Redesigning a minibinder for a PAS domain S-box protein

The target is a PAS domain S-box protein from Alphaproteobacteria.

Target sequence: MDRSEHSLGTSSKFELLVQSVTDYAIYMLDAQGRVASWNPGARRFKGYEHDEIIGEHFSRFYTQEDQTREIPRIALETAERDGRFEAEGWRVRKDGSRFWASVVIDPIRNPTGTVVGFAKVTRDLTERRVAEEE

Starting minibinder, 64 residues: MSSFENFLIALIKFYVYYIQYLGKKNPKEQLEKYKKENEKKLNPEQRKIFDEFAEELIKEAEKQ

The two are predicted to dock like this:
């Protein structure tokens, strides 16, 4: 019955809402870019189970080309510097297939202003992008 | 980005800030600042929902 040590309250209701928003991949990264949370939308779009992905670096969701160009690192540096990174681009699922993603990344700061993590929201736009090409 | 993506990230960010301030003294002042900063990017309908959410969490943080 117990999913965690959380008591019922506004915070528990917020977690239930995040679990119910399945049209978006919603997850957190730590300050080093490692996955720290994983909602059902993220599991559906990217194909990784929660226990499989927590602690792994988010660069694995990028194409090999973008990894070589260090795009994941630049994205987090941009989010920290500018307060938000926004982009569209190809991402890779666990099965190797690609999807066109709309991505927003915001830094999370502690009270002294130091970045301690990132919040990431991703939407799968593949149908729109593929339709434009075909 | 879509206005809904902005709304989701505002909710997420505020929840995380709330967690950071649980158990600290005087969480209201800092959380109100975060609320005001994040609500500016929201349309009126989303802002109302966000503000109600944020206000509830601030009250909970003060009870701790």
């Amino acid at each position: 019955m117990d999913r965690s040590e959380h008591s019922l309250g506004t915070s528990s209701k917020f977690e239930l809402l995040v679990q119910s928003v399945t049209d978006y991949a919603i997850y957190m990264l730590d300050a080093q870019g490692r996955v720290a949370s994983w909602n059902p939308g993220a599991r559906r779009f990217k194909g990784y189970e929660h226990d499989e992905i927590i602690g792994e670096h988010f660069s694995r969701f990028y194409t090999q080309e973008d990894q070589t160009r260090e795009i994941p690192r630049i994205a987090l540096e941009t989010a920290e510097r500018d307060g938000r990174f926004e982009a569209e681009g190809w991402r890779v699922r666990k099965d190797g297939s690609r999807f066109w993603a709309s991505v927003v990344i915001d830094p999370i700061r502690n009270p002294t202003g130091t970045v301690v993590g990132f919040a990431k929201v991703t939407r799968d736009l593949t149908e729109r992008r593929v339709a434009e090409e075909e | 980005m879509s206005s809904f993506e902005n709304f989701l990230i505002a909710l997420i960010k505020f929840y995380v800030y709330y967690i950071q301030y649980l158990g600290k003294k005087n969480p209201k002042e800092q959380l109100e600042k975060y609320k005001k900063e994040n609500e500016k990017k929201l349309n009126p309908e989303q802002r109302k929902i966000f503000d109600e959410f944020a206000e509830e969490l601030i009250k909970e943080a003060e009870k701790q």

None of these binders has been made or assayed, so every structure and every effect on binding is a prediction.

1. We begin with Tyr15Thr/Tyr21Ile, both on the binder's first helix. Tyr15 rests against the target's Ser11 and Phe14, and Tyr21 against its Pro111. The design ranks about the same as the starting sequence, which remains our baseline, the design to beat. Thr15 keeps Phe14 but lets go of Ser11, and Ile21 still meets Pro111. It seems that smaller, branched side chains can stand in for these rings.

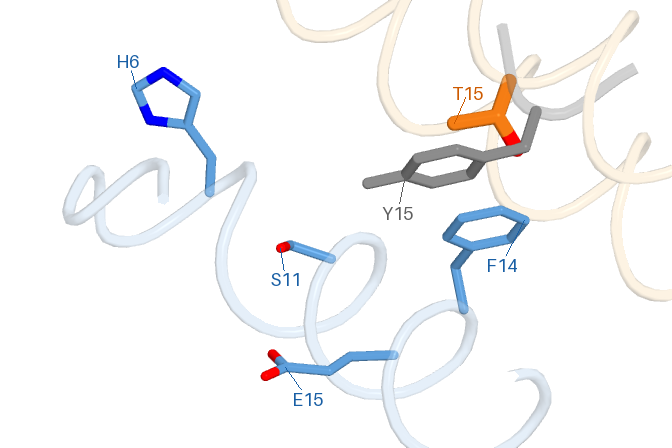
Tyr15Thr, with the old side chain in gray, the new one in orange, and target His6, Ser11, Phe14 and Glu15 in blue. In every panel, a dashed line is a polar contact in that particular model; only those that persist from model to model count as bonds in the text.

2. Next comes Val16Ala/Tyr21Gln, on the same helix. Val16 sits on the target's strand residues Met28 and Ile108, while Tyr21 leans on Pro111 in a target loop. Predicted affinity increases, and both substitutions enter the baseline. Ala16 keeps only Ile108, Gln21 just grazes Pro111, and binder Gln20 now lies against target Asn110. Less bulk may let this end of the helix settle more comfortably, though we cannot say which substitution is responsible.

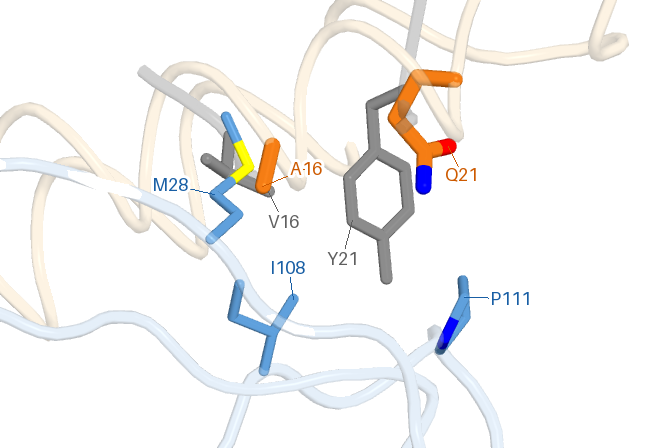
Val16Ala/Tyr21Gln beside target Met28, Ile108 and Pro111.

3. Now consider Leu11Thr/Glu56Met. Leu11, on the first helix, touches the target's helical Leu17, and Glu56, on the third, brushes the target's Lys13. This design ranks worse and is set aside. Its placement on the target is too uncertain for us to read new contacts. A short, polar threonine might cover Leu17 less well than leucine does, but removing the glutamate could also matter.

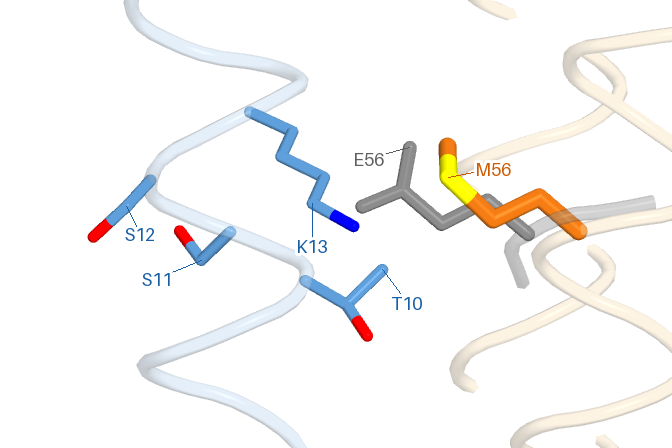
Glu56Met near target Thr10, Ser11, Ser12 and Lys13.

4. Gln21Tyr/Glu56Asp restores the original tyrosine and shortens an acidic side chain. In the baseline, Gln21 and Glu56 make only glancing contact with target Pro111 and Lys13, respectively. The ranking is essentially unchanged, so the baseline stays. Tyr21 lies against Pro111 again, while Asp56 has no lasting partner. This hints that the earlier gain owed more to Ala16 than to Gln21, although the change at 56 clouds the comparison.

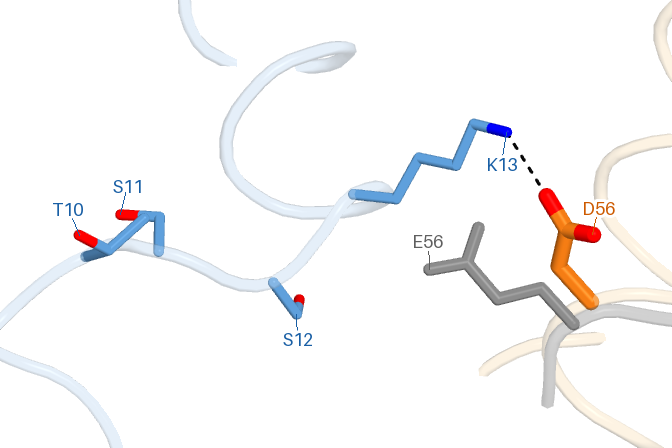
Glu56Asp alongside the target stretch from Thr10 to Lys13.

5. In Tyr18Ile/Gln20Tyr, we change two residues late in the first helix. Tyr18 has no persistent target contact, whereas Gln20 hydrogen-bonds to the backbone of target Arg109 and touches Asn110. Predicted affinity decreases sharply, and we keep neither substitution. No reliable bound arrangement emerges. Tyrosine may be unable to reproduce the glutamine's hydrogen bond in the same space, and Tyr18 might also support the binder's own fold.

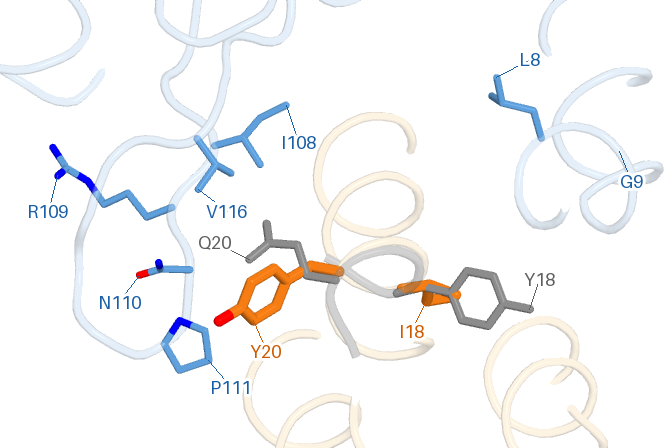
Tyr18Ile/Gln20Tyr with target residues including Ile108, Arg109, Asn110 and Pro111.

6. Glu5Tyr/Ile9Met takes us to the other end of that helix. Glu5 touches target Tyr24, and Ile9 lies across the target's strands at Val104, Asp106, Ala119 and Val121. The design ranks roughly level with the baseline and is not adopted. Tyr5 adds Val104, Val121 and a hydrogen bond to target Ser102. Met9 keeps the isoleucine's partners and also reaches Ile105 and Lys120. Notice that broader contact need not bring a better ranking.

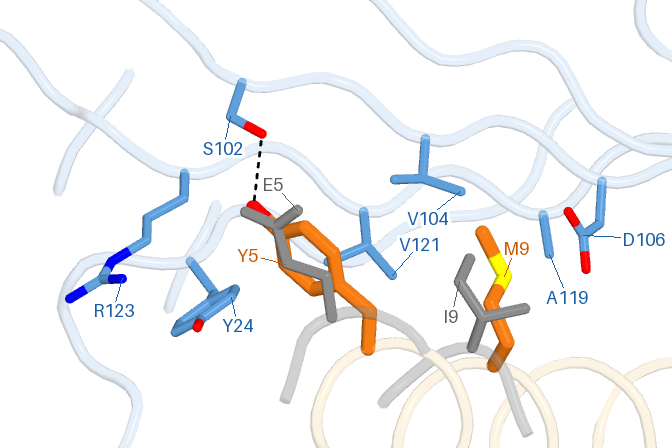
Glu5Tyr/Ile9Met among target Tyr24, Ser102, Val104, Asp106, Ala119 and Val121.

7. Phe4Arg/Tyr18Asp exchanges two first-helix rings for charges. Phe4 covers the target's loop residues Val21 and Tyr24, while Tyr18 has no regular partner on the target. The result ranks far worse, and the baseline stands. We have no trustworthy picture of this complex. Arginine is plausibly a poor match for the nonpolar patch under Phe4, and aspartate, a weak helix former, could unsettle the binder itself.

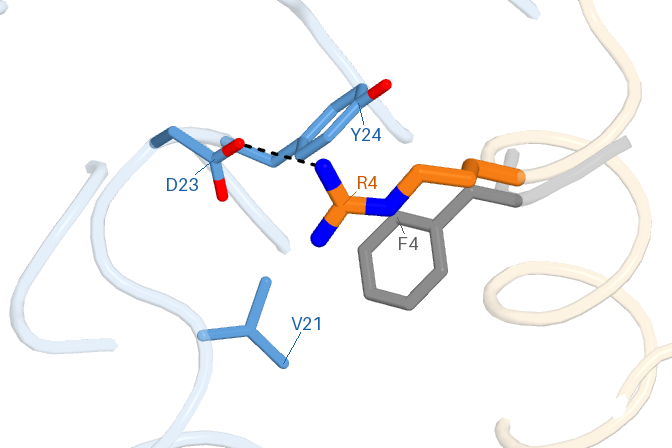
Phe4Arg next to target Val21, Asp23 and Tyr24.

8. With Lys13Leu/Glu60Ser we turn to the binder's own Lys13, which forms a salt bridge from the first helix to target Asp106. Glu60, on the third helix, only skims target Thr10. Predicted affinity decreases, so the pair is dropped. Leu13 still touches Asp106 but cannot pair with its charge, and Ser60 is as marginal as the glutamate was. The lost salt bridge is the likelier cause, though it is not tested alone.

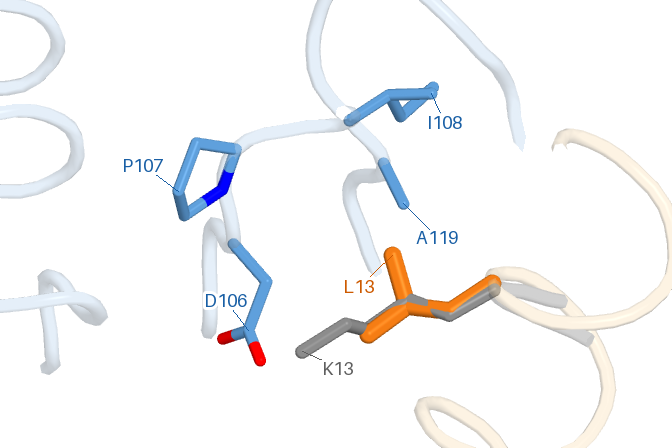
Binder Lys13Leu with target Asp106, Pro107, Ile108 and Ala119.

9. Lys13Asp/Glu56Phe replaces that same binder lysine, the partner of target Asp106, along with the glutamate that lightly touches the target's Lys13. This design ranks far worse and is discarded. Its position on the target cannot be established with confidence. Putting an aspartate opposite Asp106 would turn attraction into repulsion, which could explain a larger loss than with leucine, although Phe56 may contribute.

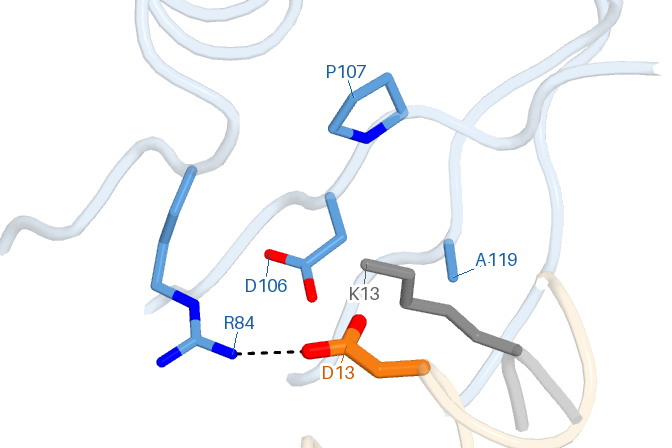
Binder Lys13Asp with target Arg84, Asp106, Pro107 and Ala119.

10. Glu5Ser/Leu8Trp shrinks one first-helix side chain and enlarges another. Glu5 contacts target Tyr24, and Leu8 nestles among target Val21, Tyr24, Ile26 and Val121. Predicted affinity holds about steady, and the baseline is retained. Ser5 touches target Val104, while Trp8 keeps Val21 and Ile26 but trades the others for Leu17 and Val18. Binder Phe4 and Leu11 lose Val21 and Leu17, respectively, so the large ring may simply be taking over its neighbors' surface.

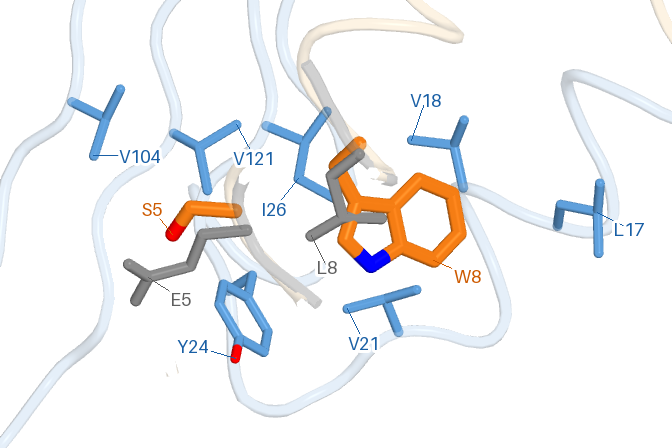
Glu5Ser/Leu8Trp amid target Leu17, Val18, Val21, Tyr24, Ile26, Val104 and Val121.

11. Next is Phe4Ile/Pro44Glu. Phe4, as we saw, lies on target Val21 and Tyr24, and Pro44, in the third helix, makes no sustained target contact. There is no real change in rank, and neither substitution is carried forward. Ile4 holds Tyr24 without Val21, Glu44 finds no stable partner, and binder Glu5 picks up target Val104. Position 4 apparently can manage with a hydrophobic side chain that is not aromatic.

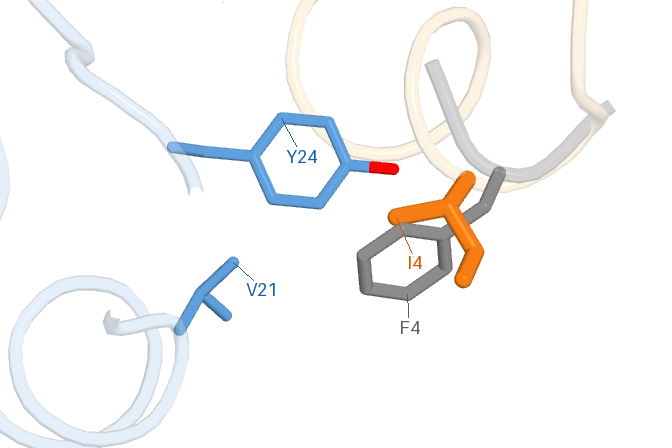
Phe4Ile beside target Val21 and Tyr24.

12. Phe4Asp/Leu8Val alters two residues a helical turn apart. Both touch target Val21 and Tyr24, and Leu8 also reaches Ile26 and Val121. The design ranks worse, leaving the baseline in place. The modelled complex is too uncertain to interpret. A charge at 4 and a shorter branch at 8 would probably both cover this hydrophobic surface less well, and we cannot separate their effects.

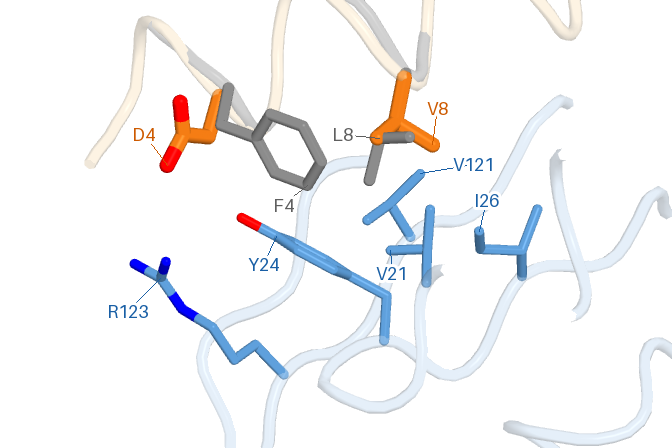
Phe4Asp/Leu8Val with target Val21, Tyr24, Ile26, Val121 and Arg123.

13. Glu5Arg/Leu8Val pairs that valine with a charge reversal. Glu5 starts on target Tyr24, and Leu8 on Val21, Tyr24, Ile26 and Val121. Predicted affinity decreases, and we pass over the design. Arg5 gains a salt bridge to target Glu86, hydrogen bonds to Ser102, and contact with Val104 and Val121. Val8, however, loses Val21 and Tyr24, and binder Ile9 loses target Ala119. The new polar interactions seem not to make up for thinner hydrophobic packing.

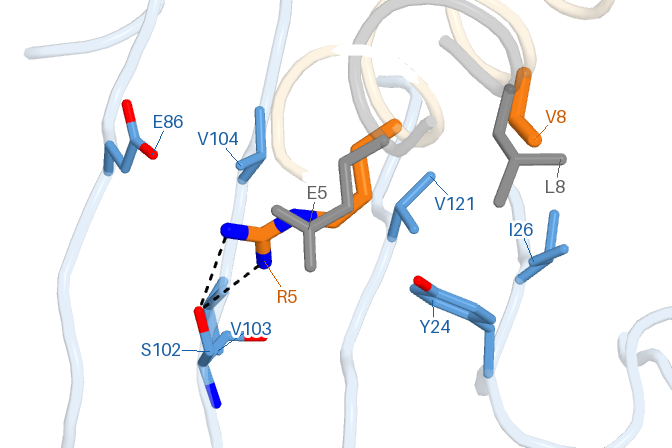
Glu5Arg/Leu8Val with target residues including Tyr24, Ile26, Glu86, Ser102 and Val121.

14. Now take Ile12Thr/Tyr17Arg, again on the first helix. Ile12 sits over target Ile26, Met28 and Ala119, and Tyr17 against Pro111. This design ranks better and becomes the baseline. Thr12 retains Met28 and Ala119, while Arg17 keeps Pro111 and adds a hydrogen bond to the backbone of target Arg109. Binder Ala16 now reaches Met28, and binder Gln30 reaches Pro111. A long hydrogen-bond donor may secure the target loop while a smaller residue eases the helix's fit, but the credit belongs to the pair.

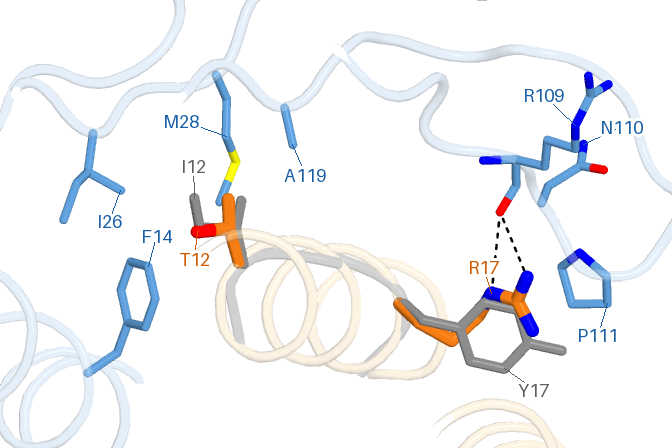
Ile12Thr/Tyr17Arg with target residues including Ile26, Met28, Arg109, Pro111 and Ala119.

15. Leu8Arg/Lys13Arg introduces two arginines into the first helix. Leu8 occupies the target patch formed by Val21, Tyr24, Ile26 and Val121, and binder Lys13 pairs with target Asp106. We see a large decrease in predicted affinity, and the baseline is unchanged. There is no dependable bound structure to inspect. Burying a charge at 8 is the natural suspect, since position 13 stays positive, though arginine's different shape could matter there too.

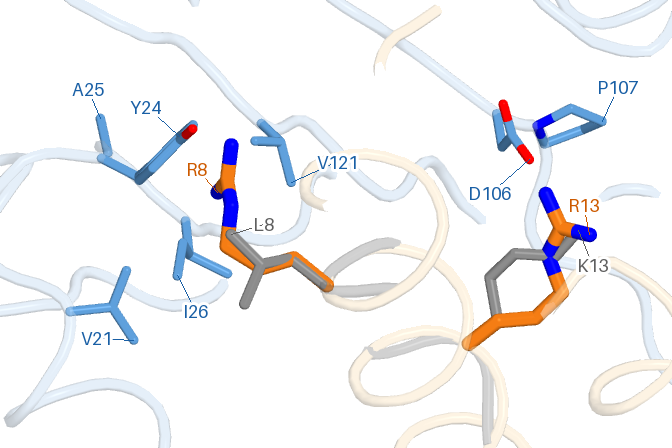
Leu8Arg/Lys13Arg laid onto the earlier design's pose, with target residues including Val21, Tyr24, Ile26, Asp106 and Val121.

16. Asn38Leu/Phe53Leu moves us to the other helices. Asn38, on the second, has no consistent target contact, and Phe53, on the third, rests on target Phe14. The design ranks far better, and both leucines join the baseline. Leu38 has no steady partner on the target either, Leu53 now meets the target's Lys13, and binder Phe7 gains target Leu17. These contacts hardly explain so large a gain. Better packing or helix stability within the binder is one possibility.

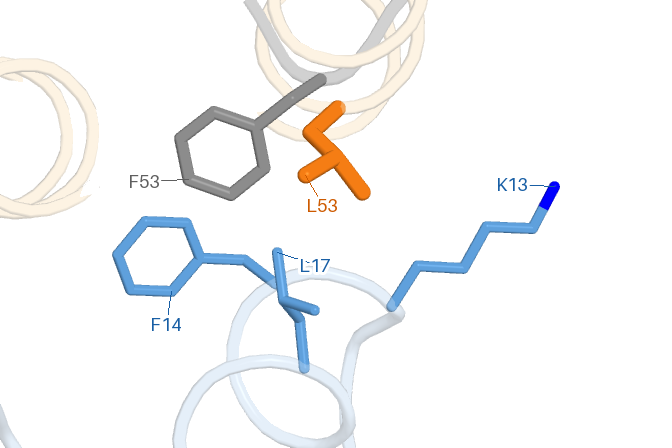
Phe53Leu near target Lys13, Phe14 and Leu17.

17. In Gln21Tyr/Pro27Val, the glutamine being replaced scarcely reaches target Pro111, and the proline, in the second helix, has no lasting target contact. The pair ranks worse and is left behind. Tyr21 settles on Pro111, but binder Ala16 loses Met28, Gln30 loses Pro111, and Gln20 loses its hydrogen bond to the target's Arg109 backbone. Since Tyr21 was tolerated in design 4, the cause may be the missing proline or the tyrosine's changed surroundings.

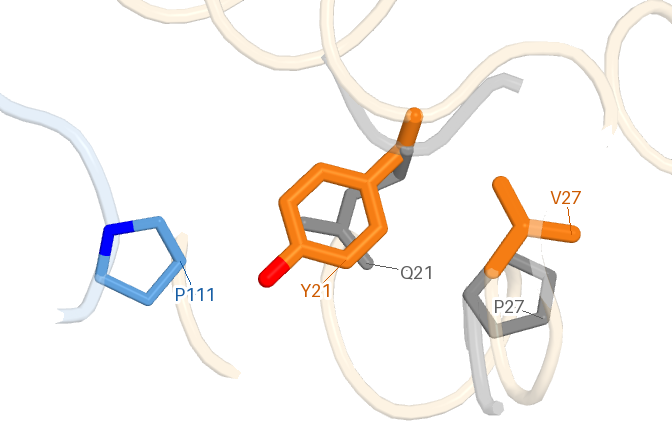
Gln21Tyr/Pro27Val shown with target Pro111.

18. Ile9Tyr/Lys13Ile changes the helix face that meets the target's strands. Ile9 contacts Val104, Asp106, Ala119, Lys120 and Val121 there, and binder Lys13 makes its salt bridge to Asp106. Predicted affinity decreases steeply, so we stay with the baseline. The binder cannot be placed reliably. A rigid tyrosine may crowd a site that accepted flexible methionine, and isoleucine at 13 offers no charge to the aspartate.

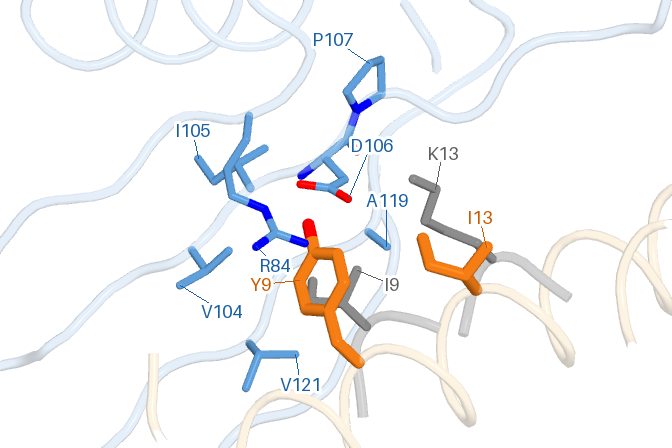
Ile9Tyr/Lys13Ile with target residues including Val104, Asp106, Ala119 and Val121.

19. Gln20Pro/Gln21Met replaces neighboring glutamines on the first helix. Gln20 hydrogen-bonds to the target's Arg109 backbone and lies against Asn110, while Gln21 brushes Pro111. This design ranks worse and is not kept. Pro20 makes no stable contact with the target, and Met21 still only grazes Pro111. The likely costs are the lost hydrogen bond and proline's tendency to disrupt a helix.

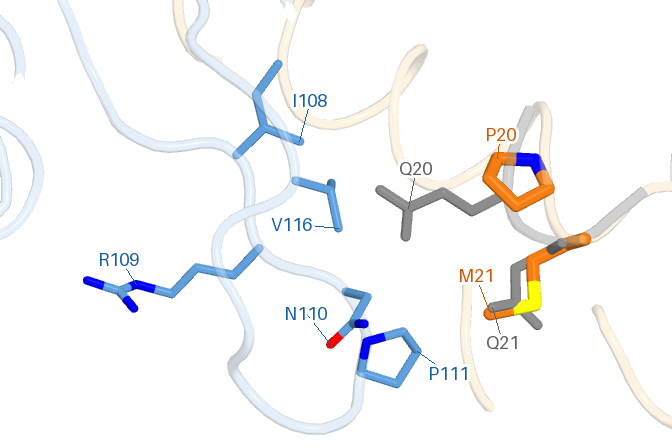
Gln20Pro/Gln21Met beside target Ile108, Arg109, Asn110, Pro111 and Val116.

The best design overall is therefore design 16, which carries Ile12Thr/Val16Ala/Tyr17Arg/Tyr21Gln/Asn38Leu/Phe53Leu. It ranks far better than the start, and its interface is predicted with confidence.

Final sequence: MSSFENFLIALTKFYARYIQQLGKKNPKEQLEKYKKELEKKLNPEQRKIFDELAEELIKEAEKQ

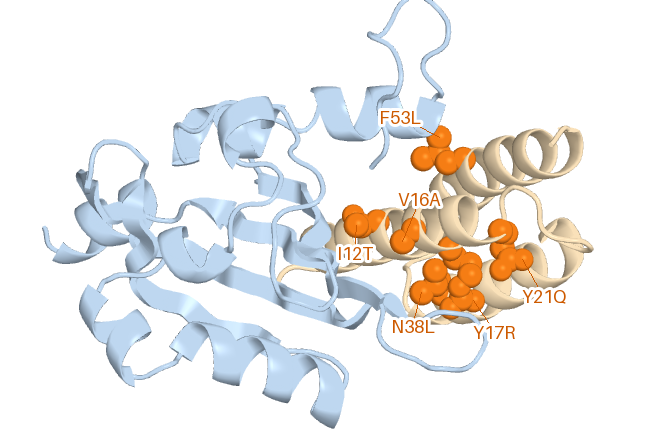
The whole final complex, with the target in pale blue, the binder in pale orange, and side chains that differ from the start as orange spheres.

So what does this target want? The predictions favor a helix that lays hydrophobic side chains at binder positions 4, 8 and 9 over target Val21, Tyr24, Ile26, Val104, Ala119 and Val121. Phenylalanine or isoleucine serves at 4, leucine or tryptophan at 8, and isoleucine or methionine at 9, while position 5 is permissive. Farther along, they favor small residues, Thr12 and Ala16, over target Met28. The preferred polar anchors are binder Lys13 opposite target Asp106, and the hydrogen-bond donors Arg17 and Gln20 at the backbone of target Arg109. Leucines at 38 and 53 are favored together, with the third helix resting against the target's Lys13 and Phe14.

Bearing in mind that every substitution came with a partner, the predictions argue against charges at 4 or 8, a short valine at 8, tyrosine at 9, and replacing binder Lys13 or Gln20. They also caution against chasing extra contacts at the expense of existing hydrophobic packing.